How does a small protein grip a surface that mixes oily side chains with charged ones? It has to cover the hydrocarbon without stranding polar groups that would rather be in water. That is the problem posed by our target, subunit IIB of a fructose PTS transporter from Tissierellia. The structures and binding changes here all come from computation, with nothing measured at the bench.

The target: MNILAVTSCPLGIVCTNLAKEALEQAAKQANVNIKVETQGIFIENEITSSDIKKAKAVILTNDGPIDGKERFEGLPVIYVSCKDIIQNSLNIIKNIK

The starting binder, 63 residues long: SRIERLKRRIRRAVARKKDFRSELERVVDREIDKYLKRLKSGSLSEDKLVEILEDMIEEIEDF

Structure prediction before any mutation:
């Protein structure tokens, strides 16, 4: 199973990257493939159209602005806060299945 | 230097956190390393890096 995520927060540094790390660790534990784009000071690990074609769902943070949400039209979207991701990433990943 | 003083303040701010201290340390160290590489390559100015590090302190203190 392939899933995507975009993390962002108001300053785009600490919470953005903590959420990315939490999602990657949870996906590894759940044996799920994940690609996490971070929209911090710079946009890193940008999700491509090829990634979207293979994905089952996308997780979007709701703490800050996210650029390019229209890319995910037609894909199931899950909105969660960075804090919820940091504290509960494994359950979030498991509930997508 | 301004950068070294801000790095010390960041480490102090992380040390005060009750939860997620090791995760914070890892993320902070990785991000600072990325920004320092950009400073050396010229793709990030020292003034901008100072702003980023000041914002990082605020984010940690609010976390």

The binder presents its second and third helices to the target. Edits always name binder residues, and the partners they touch are always the target's.

Round one is V27→A + Y35→R + R38→G + L44→I. V27 rests on target N17 and L18, Y35 on I41 and F42, and R38 on F42, which L44 only grazes. Think of this as a large predicted downgrade to binding. No reliable complex emerges, perhaps because trimming V27 and R38 removes too much packing.

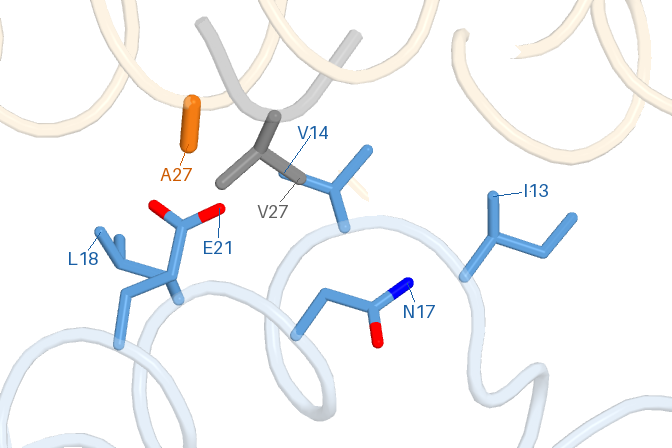
V27→A near target N17, L18 and E21, with the old side chain gray, the new one orange and target residues blue. Throughout, dashed lines are the polar contacts of just the one model drawn; the text follows the consensus of the predictions, so the two can differ.

Round two is R12→E + S22→P + L24→M + D55→N. L24 meets target L18 and D55 meets L11; the others have no lasting contact. In this mutant, predicted binding is enhanced, and all four edits carry forward. M24 stays on L18, N55 brushes L11 and I13, and binder K34 now packs against E44. Removing a charge beside oily L11 may help.

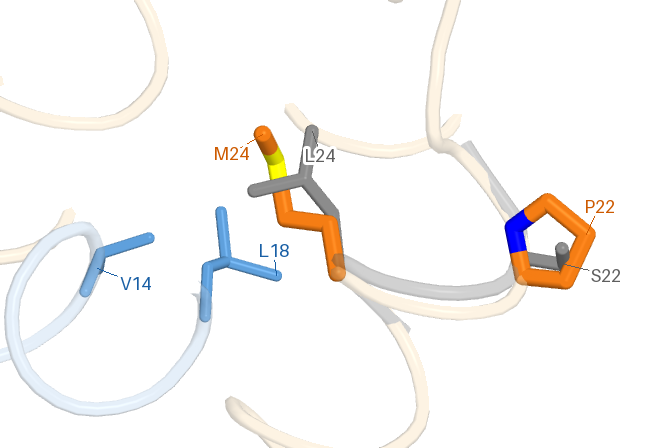
L24→M + S22→P, with target V14 and L18.

Round three is R26→K + E31→R + Y35→H + N55→S. R26 pairs with target E21, E31 touches N17 near like-charged E44, Y35 covers I41 and F42, and N55 skims L11 and I13. We examine computed binding, and the result is a large loss against the best design so far. R31 gains a salt bridge to E44, but K26 loses E21 and H35 loses I41, which may outweigh it.

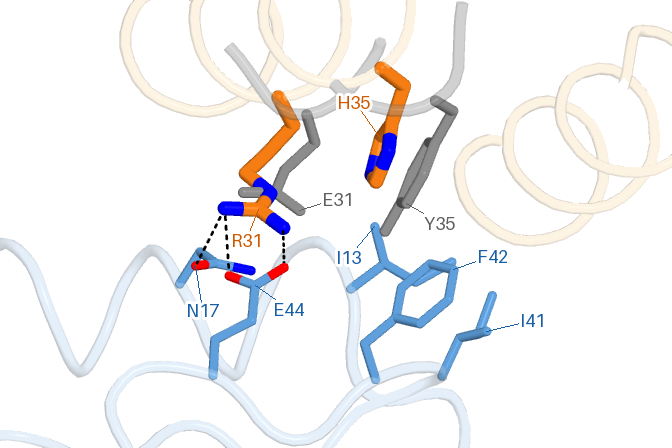
E31→R + Y35→H, with target N17, I41, F42 and E44.

Round four is E23→D + V27→L + Y35→Q + R38→M. E23 grazes target L18 and E21, V27 sits on both and on N17, and Y35 and R38 cover F42. The predicted effect on binding is severely detrimental. With no dependable structure, we can only suspect that leucine crowds position 27 or that F42 loses its cover.

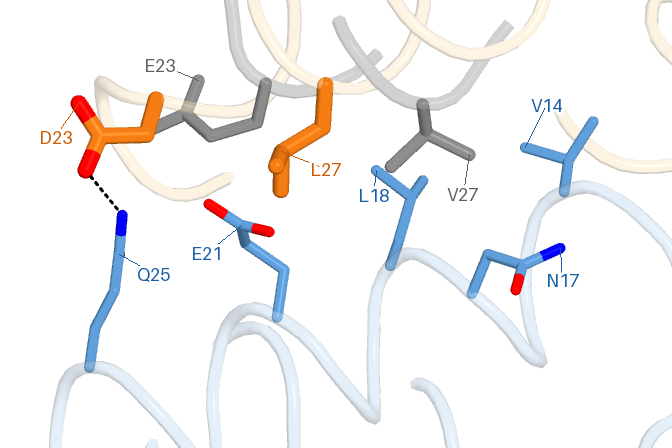
V27→L + E23→D, with target N17, L18 and E21.

Round five is E23→I + K34→R + I52→K + E59→H. E23 skims target L18 and E21, K34 pairs with E44, I52 touches I41, and E59 hydrogen-bonds to the backbone of I13 and V14. Relative to the best design so far, the modelled outcome is a heavy loss. The binder finds no convincing placement. Histidine probably cannot reproduce those hydrogen bonds, and lysine puts charge against I41.

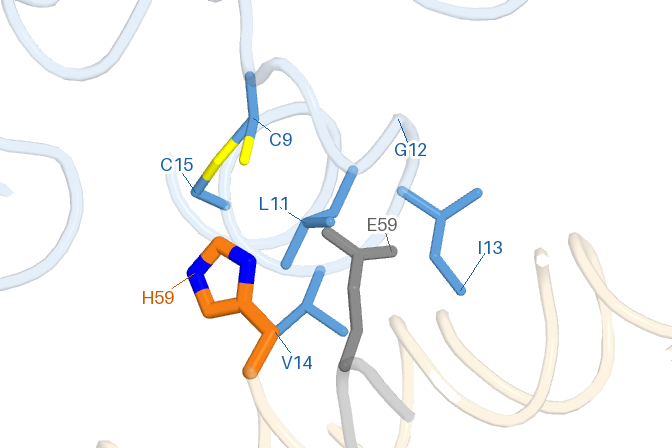
E59→H beside target L11, I13, V14 and C15.

Round six is F20→I + S43→E. F20 lies on target I86 and Q87, while S43 has no regular partner. Think of this pair as neutral for predicted binding; we leave it behind. I20 only brushes I86, and binder M24 picks up V14, so the aromatic ring seems dispensable.

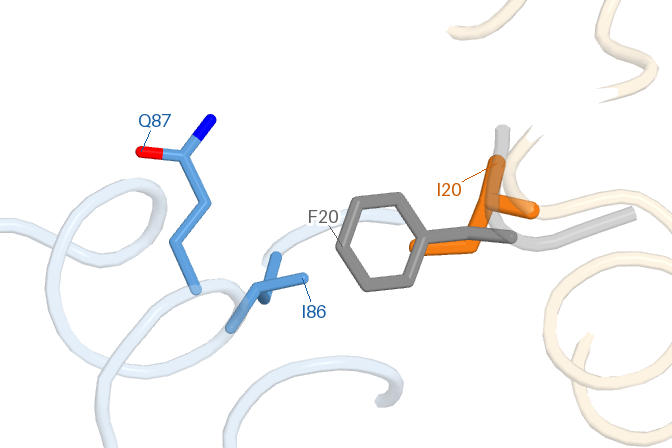
F20→I, with target I86 and Q87.

Round seven is F20→I + E23→L + E31→L + E58→I. F20 touches target I86 and Q87, E23 grazes L18 and E21, E31 meets N17 near E44, and E58 lies on L11. This mutant's computed binding is enhanced, making it the best design so far. I20 keeps I86, L23 settles onto L18 and E21, L31 adds I13, and I58 keeps L11, although Y35 lets go of I41. The likely benefit is replacing three carboxylates with hydrocarbon beside oily or acidic neighbors.

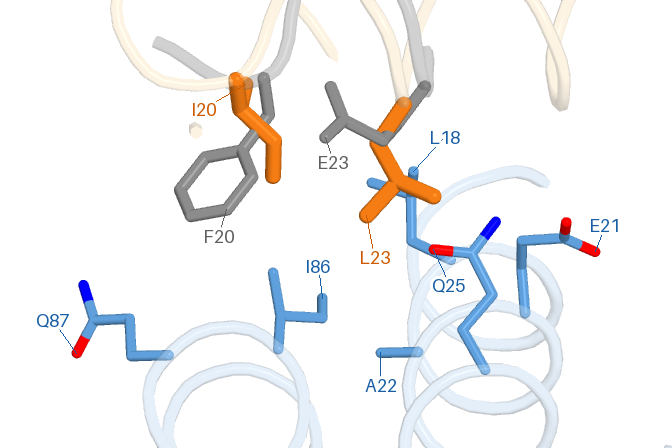
E23→L + F20→I, with target L18, E21, I86 and Q87.

Round eight is L31→P + R38→I + N55→I + I60→M. L31 contacts target I13 and N17, R38 contacts F42, N55 contacts L11, and I60 contacts V14. Examining predicted binding, we find a steep drop from the best design so far. No trustworthy complex forms. Proline within a helix is a natural suspect, since it removes a backbone hydrogen bond.

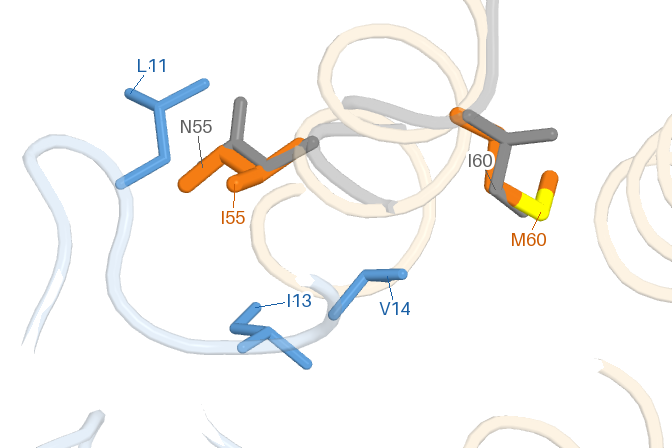
N55→I + I60→M, with target L11, I13 and V14.

Round nine is L23→Y + L31→E + I52→E + E59→D. L23 covers target L18 and E21, L31 and I52 share I13, and E59 bonds to the backbone from I13 through C15. The computed effect on binding is strongly detrimental, and the binder's position becomes uncertain. Two new charges would flank I13, and aspartate may be too short to reach that backbone.

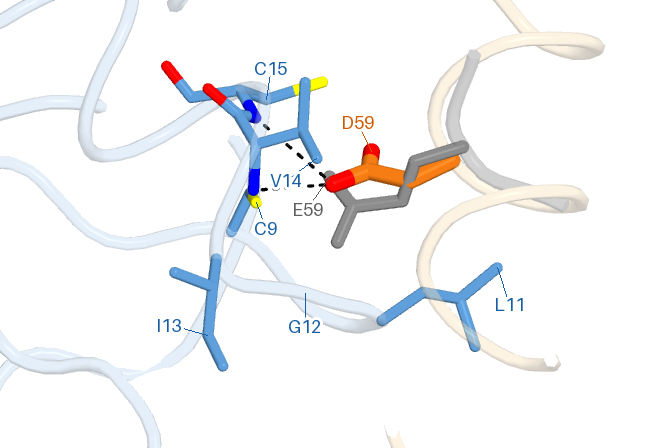
E59→D beside target I13, V14 and C15.

Round ten is M24→E + R38→Y + M56→R + F63→W. M24 touches target L18, R38 touches F42, M56 covers I13 and V14, and F63 meets C15, L18 and I86. Against the best design so far, the predicted outcome is a large loss. There is no credible arrangement to inspect, but charges at 24 and 56 would face hydrocarbon, and tryptophan may not fit.

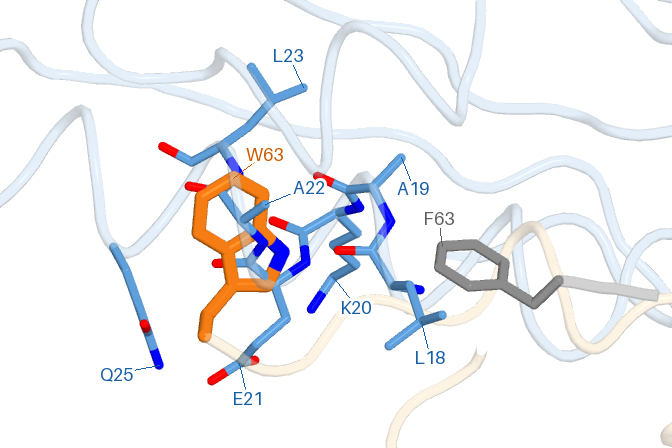
F63→W, with the variant overlaid on the earlier design's pose, near target L18, A19 and A22.

Round eleven is K34→F + Y35→E + I52→P + E59→K. K34 pairs with target E44, Y35 covers F42, I52 meets I13 and I41, and E59 holds the backbone from I13 through C15. Think of this as a major downgrade to modelled binding. The first three positions lose their contacts, and K59 bonds to the backbone of L11 instead. Lysine donates hydrogen bonds where glutamate accepts them, so it is probably a poor substitute.

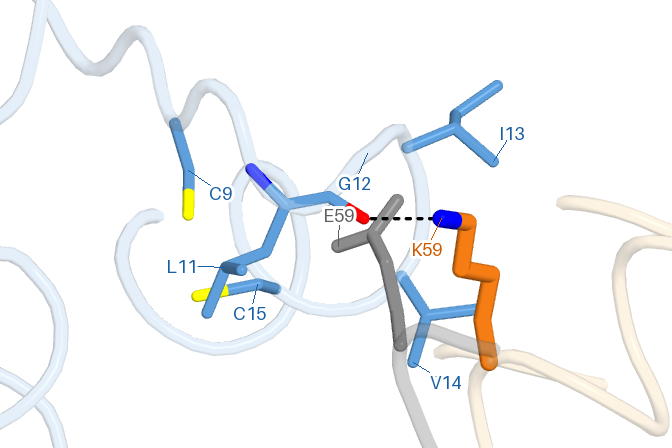
E59→K beside target L11, I13, V14 and C15.

Round twelve is E12→R + I20→P + E25→R + L39→Y. Only I20 has a steady partner, target I86. In this mutant, predicted binding is roughly preserved, and we keep the previous design. P20 leaves I86, while binder L31 gains V14 and Y35 regains I41, possibly compensating.

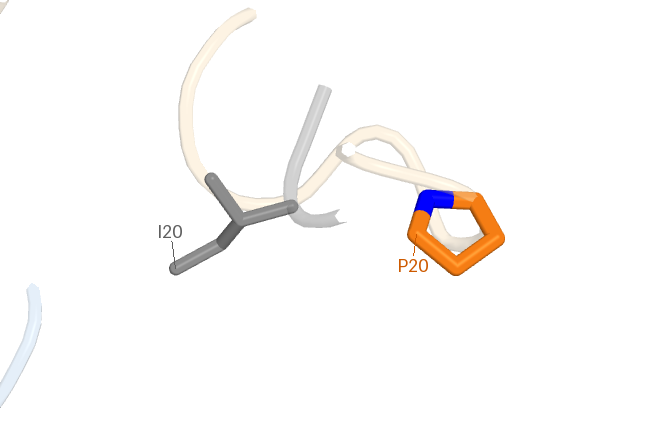
I20→P, with the old binder overlaid on the new pose and no target residue near enough to draw.

Round thirteen is R16→G + L44→I, at positions with no consistent target contact. We examine computed binding and find parity with the best design so far, so neither edit stays. I44 grazes target F42 and Y35 reaches I41, apparently too little to matter.

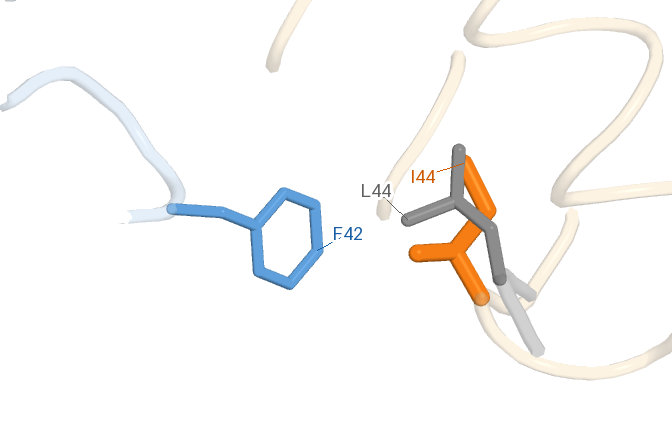
L44→I near target F42.

Round fourteen is K17→Q + L23→M. K17 has no stable partner, and L23 covers target L18 and E21. The predicted effect on binding is favorable, and both edits carry forward. Q17 remains unengaged, while M23 extends to A22. Methionine's longer, flexible chain may fit better, though the two edits are not separated.

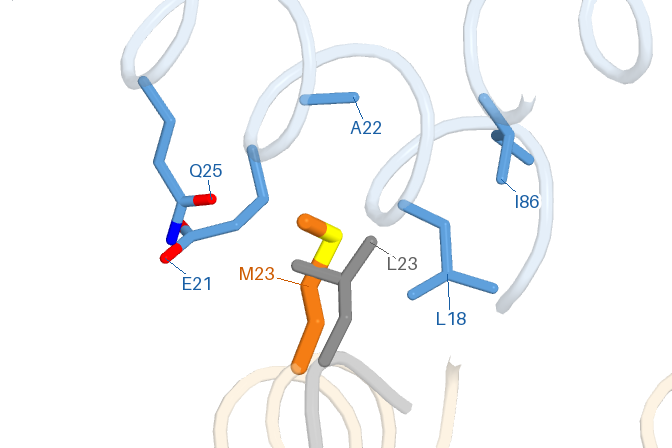
L23→M, with target L18, E21 and A22.

Round fifteen is R26→H + R30→Q + M56→S + E59→Q. Both arginines pair with target E21, M56 covers I13 and V14, and E59 bonds to the backbone of V14 and C15. Compared with the best design so far, the modelled outcome is a large loss. Both salt bridges vanish, S56 hardly reaches its partners, and Q59 keeps only the backbone bond to V14. Polar and oily contacts probably suffer together.

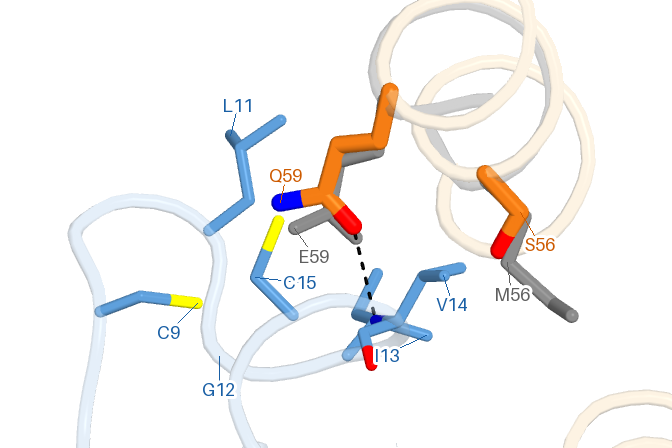
E59→Q + M56→S, with target I13, V14 and C15.

Round sixteen is I20→P + M23→L + E25→R + K40→E. I20 touches target I86, M23 touches L18, E21 and A22, and the others have no steady partner. Think of this as a downgrade to predicted binding. Yet P20 and L23 keep the same partners, so contacts do not explain it. Even leucine reaches A22 here, which cautions against crediting that contact alone in round fourteen.

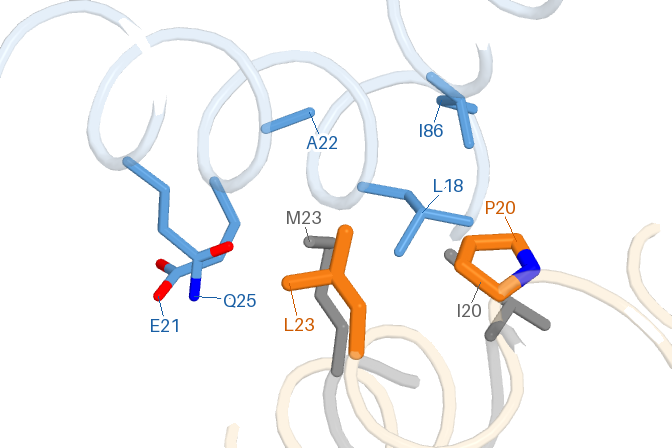
M23→L + I20→P, with target L18, E21, A22 and I86.

The overall best combines rounds two, seven and fourteen. Its modelled interface is confident, and it is predicted to bind far better than the starting design.

Its sequence: SRIERLKRRIREAVARQKDIRPMMERVVDRLIDKYLKRLKSGSLSEDKLVEILENMIIEIEDF

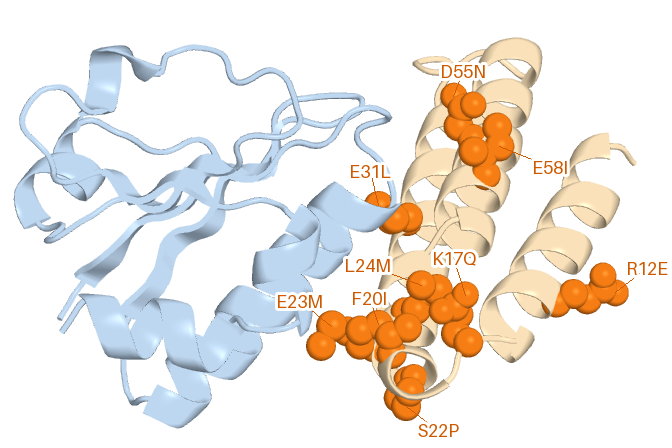
The final complex, with the target pale blue, the binder pale orange and side chains changed from the start as orange spheres.

So what does this target want? Because edits arrive in groups, we are inferring each position's role. The predictions favor a continuous hydrophobic face: binder M23, M24, V27 and F63 around target L18, and L31, I52, M56, I58 and I60 along target L11, I13 and V14. Binder Y35 and R38 cover target F42, while position 20 tolerates losing its ring.

They also favor charge where it has a partner: binder R26 and R30 at target E21, K34 at target E44, and E59 at the target's V14 and C15 backbone. Every variant replacing E59 fares far worse, though always alongside other edits. The predictions argue against unpaired charges on the oily face, shrinking the side chains that cover it, and prolines in the middle of the contacting helices.